The surface of this XRE family transcriptional regulator from Pseudomonadota posed a mixed chemical problem. Its helices displayed aromatic and aliphatic side chains among charged ones, and its loops offered backbone groups, so an antibody Fv had to cover nonpolar patches without stranding their polar neighbours. All structures and binding effects described here were computed, and none was measured.

Target sequence: MGTRIRDKHKEWIKKPAYRQAYEALAPEFEIASAVIEARMRAGLSQAALARKIGTKQPAIARIEGGKLPSTATLQRIAKATGSKLRIRLEAAEAER

Starting Fv: VH: QVQLVQSGAEVKKPGASVKVSCKASGYTSIFYLINWVRQAPGQGLEWIGVILPLFGVTWLDQKFKDRVTITVDKSTSTAYMELSSLRSEDTAVYYCARGNFLAPPLPYWGQGTLVTVSS VL: EIVLTQSPATLSLSPGERATLSCRASESLYYKYYNYLNWFQQKPGQPPKLLIHAAKILESGVPSRFSGSGSGTDFTLTISSLEPEDFAVYFCQQQYDDPLTFGGGTKVEIK

Computed backbone of the complex, before any changes:
Amino acid sequence: MGTRIRDKHKEWIKKPAYRQAYEALAPEFEIASAVIEARMRAGLSQAALARKIGTKQPAIARIEGGKLPSTATLQRIAKATGSKLRIRLEAAEAER
Amino acid sequence: QVQLVQSGAEVKKPGASVKVSCKASGYTSIFYLINWVRQAPGQGLEWIGVILPLFGVTWLDQKFKDRVTITVDKSTSTAYMELSSLRSEDTAVYYCARGNFLAPPLPYWGQGTLVTVSS
Amino acid sequence: EIVLTQSPATLSLSPGERATLSCRASESLYYKYYNYLNWFQQKPGQPPKLLIHAAKILESGVPSRFSGSGSGTDFTLTISSLEPEDFAVYFCQQQYDDPLTFGGGTKVEIK
Repeated sequence: MGTRIRDKHKEWIKKPAYRQAYEALAPEFEIASAVIEARMRAGLSQAALARKIGTKQPAIARIEGGKLPSTATLQRIAKATGSKLRIRLEAAEAER
Repeated sequence: QVQLVQSGAEVKKPGASVKVSCKASGYTSIFYLINWVRQAPGQGLEWIGVILPLFGVTWLDQKFKDRVTITVDKSTSTAYMELSSLRSEDTAVYYCARGNFLAPPLPYWGQGTLVTVSS
Repeated sequence: EIVLTQSPATLSLSPGERATLSCRASESLYYKYYNYLNWFQQKPGQPPKLLIHAAKILESGVPSRFSGSGSGTDFTLTISSLEPEDFAVYFCQQQYDDPLTFGGGTKVEIK
């Protein structure tokens, strides 16, 4: 699968099964994607990032694979990658 | 530790089908993908296709579109690739490779399965 | 589809020498801060082994004598001082767009 999966996403979101799975796992998608992007932008391997935050490579692999980390872990990842962590809980939109 | 173990070597006649299995053990990502890649003797690597089991999405190289089926049995963590209407040029080592569809690399490869097609 | 051209096809060198392997893409592999070009090593009878992803990020357990460089369409794998275990075939592979494609390989062989 090429890195342009977001272009394919527009086509696949029209399928109910894909949309349902994506919506059910949106936090896992967004966090895993953010961690991967931050790590790669910093030029770090998973093992190198793990060392910088005081853990082992499998822990990073699990986060990038969809296991939700603690906010403390996310903050350590942000610091290690030169990133800023911002978290919001926004009001839900009223149904029409 | 992720480990991929493939089924054993197969010898087939032209026109037959072959189904290669790839069983994963160890840590499993929910965002995993499974690629199939082949290598004819003395040749380079050729991508066949990929499955994203979470979404039920399969993507194949156009040259294999009508001859390859890729499936996954989640209960056994086993992927399958079936190639039909075999020809002598399909003789190759077939590899499964597993990664995360949110990240670029394919770090985990099976040991390979030799499929020999001879008349 | 994206074509990857590797050169030279064969590189005959002695242990301790520096190896420089080239990979050229038919279009840019750059997207959002990094290049989607990977390097693999393959020895006879073995699956490919990932060495480098995103053009320059060394995989865990890969010796520091391996390095990757380049951007856009031109990429280089460098082995600073060849060890006996480094004589193998090396492939570049793009993960920018489907279908995924591989270079034809560079065989690094003992002189």

Numbering is sequential along each chain. Antibody residues are marked heavy-chain or light-chain, and unmarked residues belong to the target. The starting Fv served as the parent sequence until a variant outscored it.

The first variant combined heavy-chain F31->Y + light-chain L100->W. The phenylalanine had rested against E28, F29, A32, G65 and G66, and the leucine against M1. It was a far poorer predicted binder, with no reliable placement on the target. An added hydroxyl or a bulky indole may have been hard to accommodate, but there were no contacts to interpret.

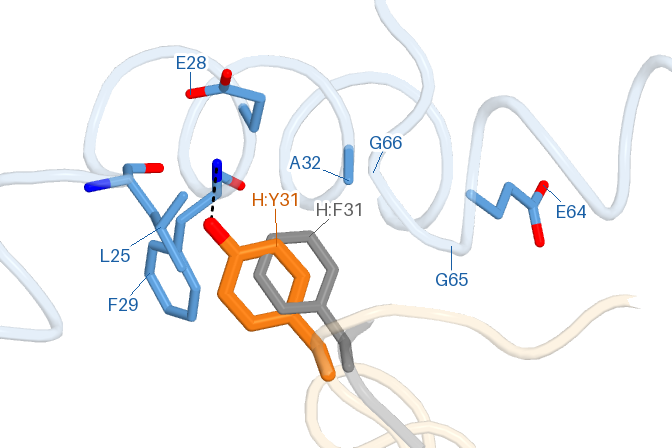
Heavy-chain F31->Y is shown with the old side chain gray, the new one orange and target residues, including E28, F29, A32 and G65, blue. The close-ups each come from a single predicted structure, whose polar contacts are dashed; the text follows the consensus of the predictions, so the two can differ.

In heavy-chain V50->I + heavy-chain F101->L + light-chain Y96->F, the valine had grazed M1, the phenylalanine had covered I5 and F29, and the tyrosine had met R4. The modelled interface deteriorated. Leucine reached only I5, isoleucine found no stable partner, and the new phenylalanine merely brushed T3 and R4. Thinner packing probably accounted for the decline.

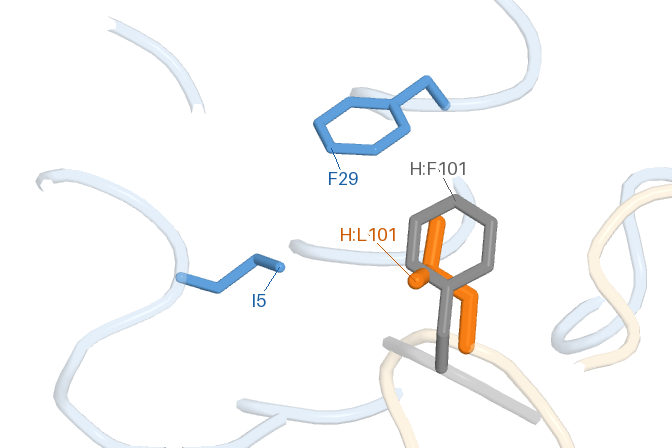
Heavy-chain F101->L is shown beside target I5 and F29.

Heavy-chain F101->M + heavy-chain L102->F + heavy-chain P104->E altered CDR-H3, where the old residues had touched I5 and F29, A32, and M40, respectively. This variant was superior by the score and became the parent sequence. Methionine kept both partners, glutamate had no steady one, and the new phenylalanine spanned F29, A32, S33 and I36. The ring's broader coverage of the helix plausibly helped, although it was not tested alone.

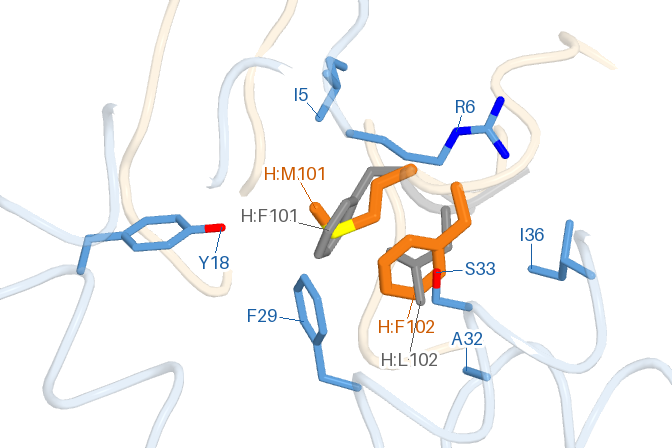
Heavy-chain L102->F + heavy-chain F101->M are shown with target I5, F29, A32, S33 and I36.

Next came heavy-chain I30->L + light-chain Y34->F. The isoleucine had touched L25 and G66 and shared a backbone hydrogen bond with G65. The tyrosine had lain on E37, M40 and R41, hydrogen bonding to the backbones of E37 and R41. The pair outperformed the parent sequence in silico and was carried forward. Leucine retained G65 and G66, phenylalanine retained the packing without the hydrogen bonds, and heavy-chain E104 gained a salt bridge to R4. The hydroxyl seemed dispensable, perhaps because its bonds scarcely repaid the cost of shedding water.

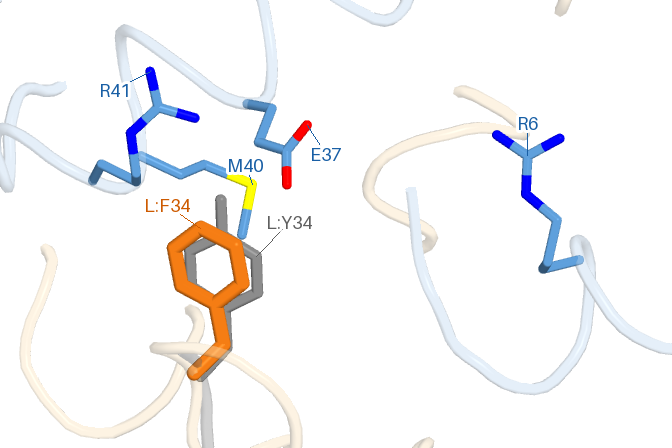
Light-chain Y34->F is shown against target E37, M40 and R41.

Heavy-chain F55->L + light-chain F34->S replaced two rings, one on Y18, A21 and Y22, the other on E37, M40 and R41. The result was markedly inferior by the score. Leucine lost Y22, while serine only skimmed M40 and R41. Both substitutions removed nonpolar surface, and serine in particular looked too small to cover the methionine and the arginine's carbon chain.

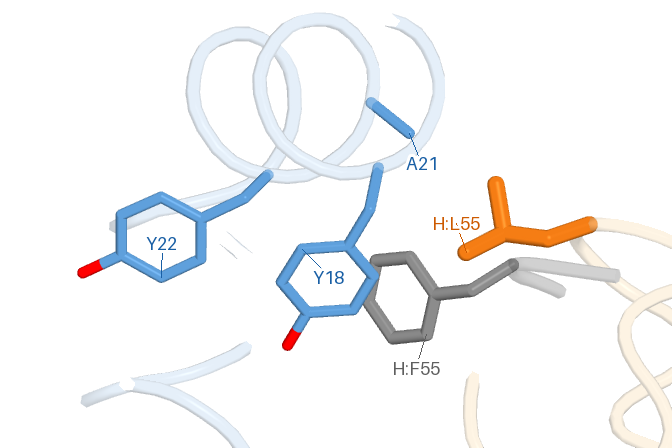
Heavy-chain F55->L is shown with target Y18, A21 and Y22.

Before heavy-chain V57->I + light-chain Q95->D + light-chain L100->Y, the valine had contacted W12, the glutamine had grazed R4, and the leucine had packed against R4. Predicted binding was essentially unchanged, and the parent sequence stayed. Isoleucine added Y18, but aspartate barely reached T3, tyrosine made no lasting contact, and light-chain D98 lost its salt bridge to R4. Gains and losses may have cancelled.

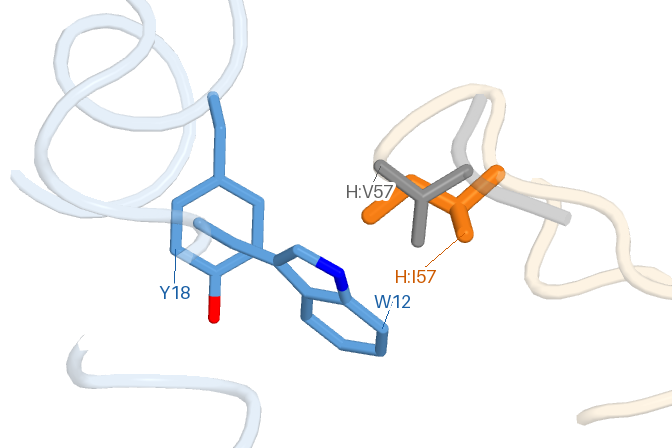
Heavy-chain V57->I is shown near target W12 and Y18.

Another variant joined heavy-chain F102->Y + light-chain Y33->N + light-chain Y36->I. The phenylalanine had touched M1, F29, A32, S33 and I36, with a backbone hydrogen bond to G2. The first tyrosine had met R41, the second G2 and T3. The modelled interface deteriorated sharply. The new tyrosine hydrogen bonded to E37 and reached R6 but left M1, G2, F29 and A32; asparagine kept R41, and isoleucine disengaged. The hydroxyl may have drawn the ring from its nonpolar seat, compounding the light-chain loss.

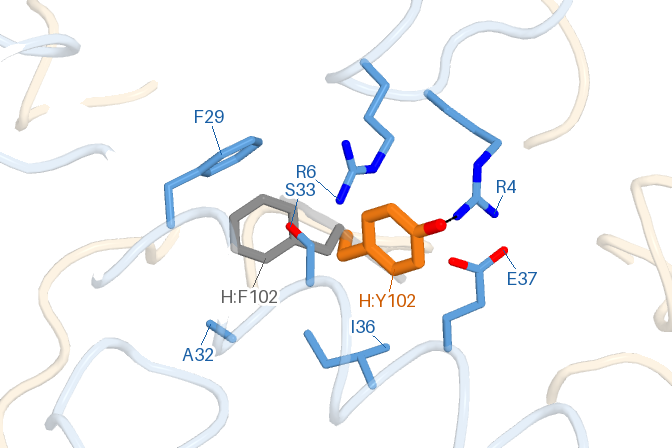
Heavy-chain F102->Y is shown among target R6, F29, A32, S33, I36 and E37.

With heavy-chain N100->G + light-chain Q95->S, the departing asparagine had hydrogen bonded to the E64 backbone, and the glutamine had only brushed R4. This was a poorer predicted binder. Serine brushed R4 in the same way, whereas glycine held no contact. The missing hydrogen bond, or a more flexible CDR-H3, was the likelier cause.

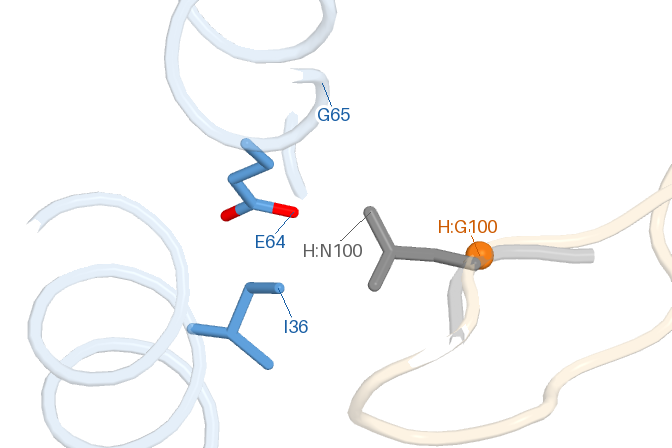
Heavy-chain N100->G is shown with target I36, E64 and G65.

Heavy-chain L30->V + heavy-chain F55->Y + light-chain Y31->R changed the leucine at G65 and G66, the ring on Y18, A21 and Y22, and a tyrosine on T3. The variant was about level by the score and was not retained. Valine kept the G65 backbone bond but lost G66, the new tyrosine added F29, and arginine added a salt bridge to D7. Those additions may simply have offset the smaller aliphatic side chain.

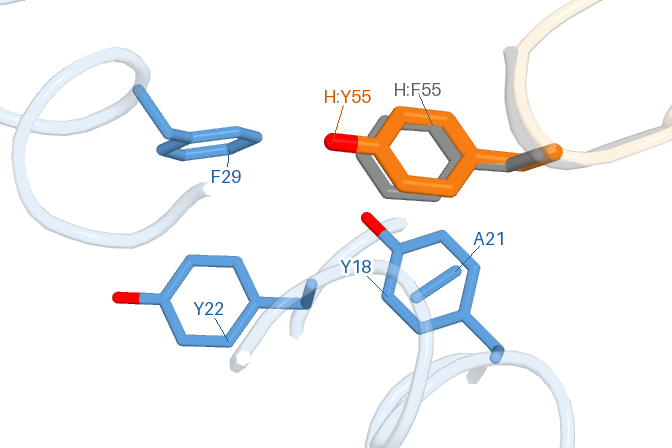
Heavy-chain F55->Y is shown beside target Y18, A21, Y22 and F29.

Light-chain F34->R + light-chain D98->F exchanged the ring on E37, M40 and R41 and an aspartate that had paired with R4 and K8. The combination underperformed in silico. Arginine touched only M40, phenylalanine just grazed T3, and heavy-chain E104 also lost its bridge to R4. Reduced packing and poorer charge matching probably both contributed.

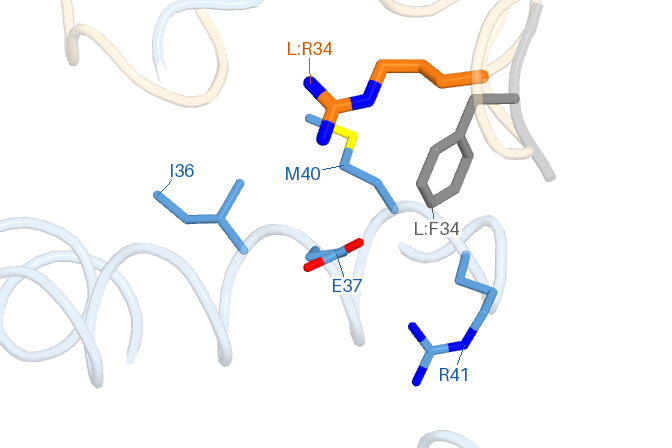
Light-chain F34->R is shown with target E37, M40 and R41.

In heavy-chain S29->Q + heavy-chain F55->M + heavy-chain W59->D, the serine had touched G65, the phenylalanine Y18, A21 and Y22, and the tryptophan I5, K8 and W12. The score hardly moved, leaving the parent sequence in place. Glutamine added a hydrogen bond to the A61 backbone, methionine lay on A17, Y18 and A21, and aspartate paired with K8. New polar interactions apparently compensated for lost aromatic surface.

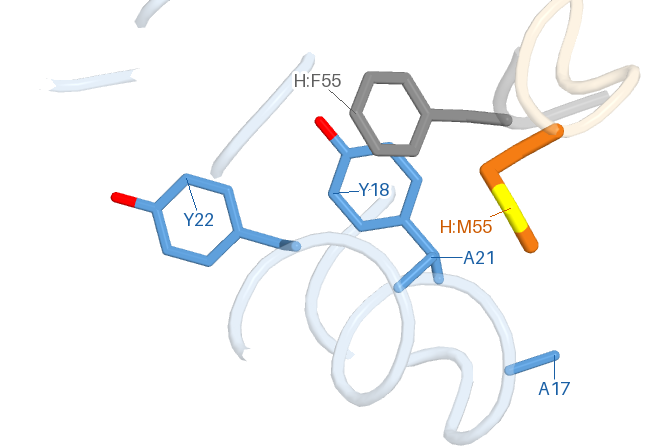
Heavy-chain F55->M is shown against target A17, Y18, A21 and Y22.

Heavy-chain F55->L + heavy-chain W59->E + light-chain S60->D replaced the same two rings and a serine hydrogen bonded to the A47 backbone. It was a comparable predicted binder and was not adopted. Leucine again lost Y22, glutamate paired with K8 and hydrogen bonded to W12, and aspartate bonded to both S45 and A47. Tolerance of leucine here suggested that light-chain F34->S had driven the earlier steep decline, though compensation remained possible.

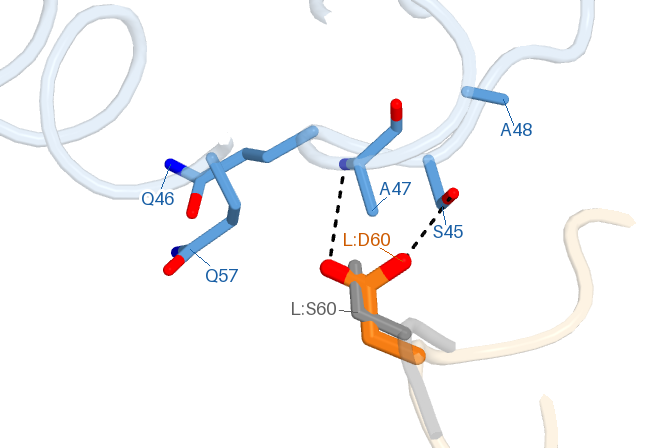
Light-chain S60->D is shown near target S45, Q46 and A47.

Heavy-chain F31->K + heavy-chain F55->M + heavy-chain V57->I followed. The first ring had sat among E28, F29, A32, G65 and G66, the second on Y18, A21 and Y22, and the valine on W12. The variant underperformed severely in silico and yielded no dependable bound arrangement. Because the other two substitutions had appeared in neutral variants, suspicion fell on the lysine, whose charge would be costly to bury.

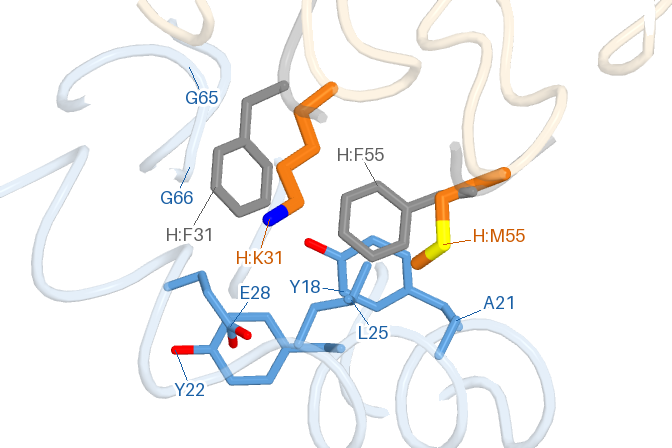
Heavy-chain F31->K + heavy-chain F55->M are shown with target Y18, A21, Y22, E28, G65 and G66.

In heavy-chain L52->Y + heavy-chain V57->I + light-chain D98->E, the leucine had scarcely reached W12, the valine had rested on it, and the aspartate had bridged R4 and K8. The modelled interface improved, and all three entered the parent sequence. Tyrosine covered I5 and W12, isoleucine covered W12 and Y18, and glutamate kept only the K8 bridge. Heavy-chain M101 and heavy-chain F102 also gained I5. Fuller packing around I5 and W12 was a plausible explanation, with no single substitution isolated.

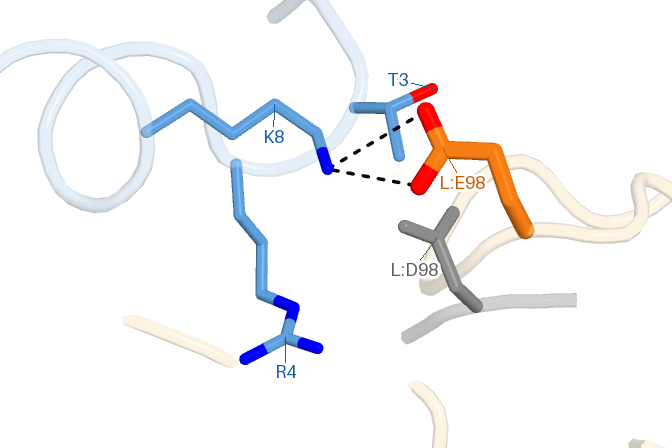
Light-chain D98->E is shown beside target T3, R4 and K8.

Heavy-chain L30->Q + heavy-chain F31->Y + light-chain Y36->F altered two CDR-H1 residues that together had covered L25, E28, F29, A32, G65 and G66, and a tyrosine on M1, G2 and R4. By the score it was far inferior. Glutamine only grazed L25 and lost the G65 backbone bond, the new tyrosine left E28, F29 and A32, and phenylalanine moved to R6. Every variant replacing heavy-chain F31 had fared badly, suggesting a site intolerant of polar groups, although other substitutions always accompanied the change.

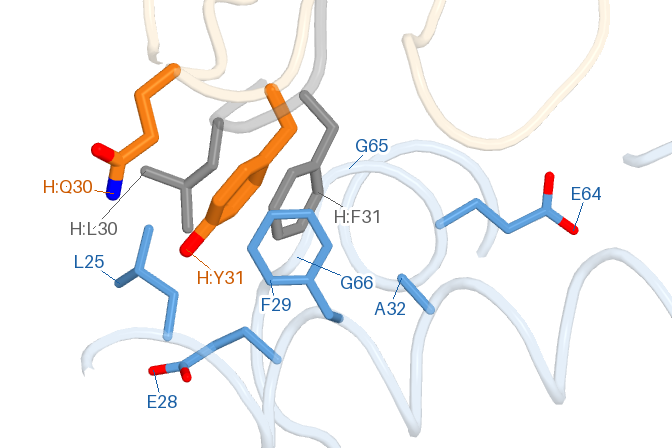
Heavy-chain F31->Y + heavy-chain L30->Q are shown among target L25, E28, F29, A32, G65 and G66.

For heavy-chain I57->V + heavy-chain F102->Y + heavy-chain A103->L, the isoleucine had touched W12 and Y18, the phenylalanine G2, I5, F29, A32, S33 and I36, and the alanine, lightly, M1, G2 and I36. A poorer predicted binder resulted. Valine lost Y18, tyrosine kept only I5 and F29, and leucine reached R6, I36 and E37. Heavy-chain N100 also lost its E64 bond, so the hydroxyl or the larger leucine may have displaced CDR-H3.

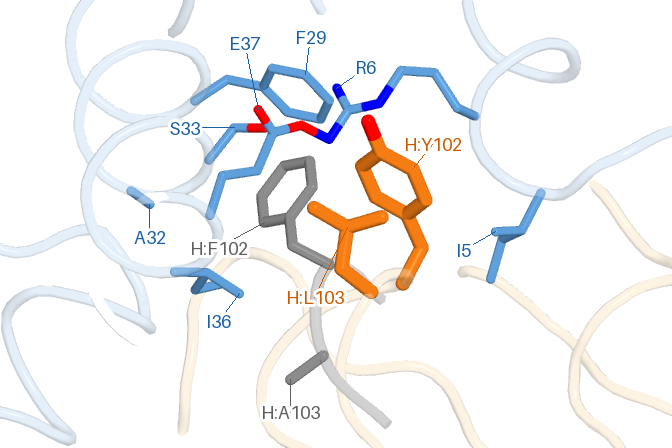
Heavy-chain F102->Y + heavy-chain A103->L are shown with target I5, R6, F29, I36 and E37.

Heavy-chain N100->P + light-chain S60->G replaced side chains hydrogen bonded to the backbones of E64 and A47, respectively. The modelled interface deteriorated greatly. Proline made no stable contact, and glycine only skimmed S45 and A47. Losing both anchors probably mattered, and proline may also have strained the loop.

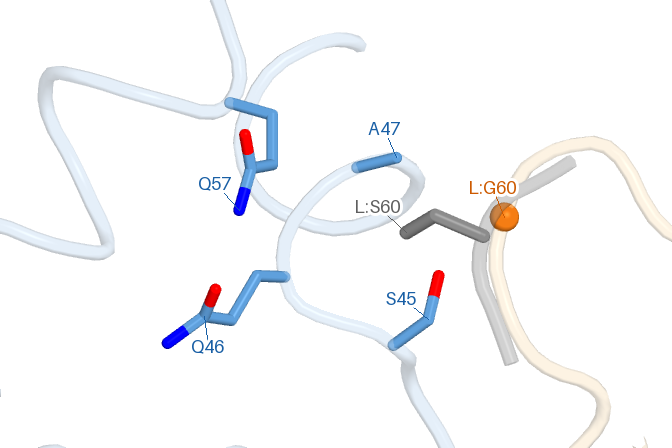
Light-chain S60->G is shown near target S45, Q46 and A47.

The best design overall was a far better predicted binder than the starting Fv, with a confidently modelled interface. It carried heavy-chain I30->L + L52->Y + V57->I + F101->M + L102->F + P104->E, together with light-chain Y34->F + D98->E.

Final Fv: VH: QVQLVQSGAEVKKPGASVKVSCKASGYTSLFYLINWVRQAPGQGLEWIGVIYPLFGITWLDQKFKDRVTITVDKSTSTAYMELSSLRSEDTAVYYCARGNMFAEPLPYWGQGTLVTVSS VL: EIVLTQSPATLSLSPGERATLSCRASESLYYKYFNYLNWFQQKPGQPPKLLIHAAKILESGVPSRFSGSGSGTDFTLTISSLEPEDFAVYFCQQQYDEPLTFGGGTKVEIK

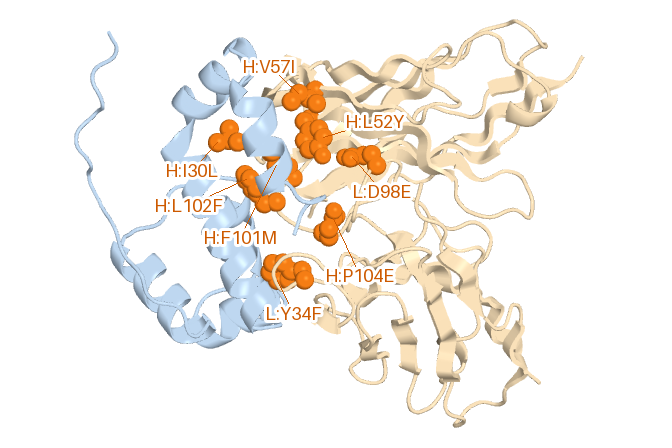
The final complex is shown with the target pale blue, the binder pale orange and side chains differing from the start as orange spheres.

The predictions favored phenylalanine at three positions: heavy-chain 31 between the E28 to A32 stretch and G65 and G66, heavy-chain 102 across I5 and the F29 to I36 face, and light-chain 34 on M40 and R41. Around these they favored broad nonpolar coverage of I5, W12 and Y18, supplied by heavy-chain Y52, I57 and M101, plus an aliphatic residue at heavy-chain 30 and tyrosine at light-chain 36. The preferred polar partners were heavy-chain N100 for the E64 backbone, a hydrogen bonding residue at light-chain 60, and acids at light-chain 97 and 98 for R4 and K8. Heavy-chain 55 accepted several sizeable, largely nonpolar side chains, and heavy-chain 59 accepted acids facing K8. Although substitutions were always tested in combination, the predictions argued against a hydroxyl or charge at heavy-chain 31, tyrosine at heavy-chain 102, small or charged residues at light-chain 34, and glycine or proline at heavy-chain 100.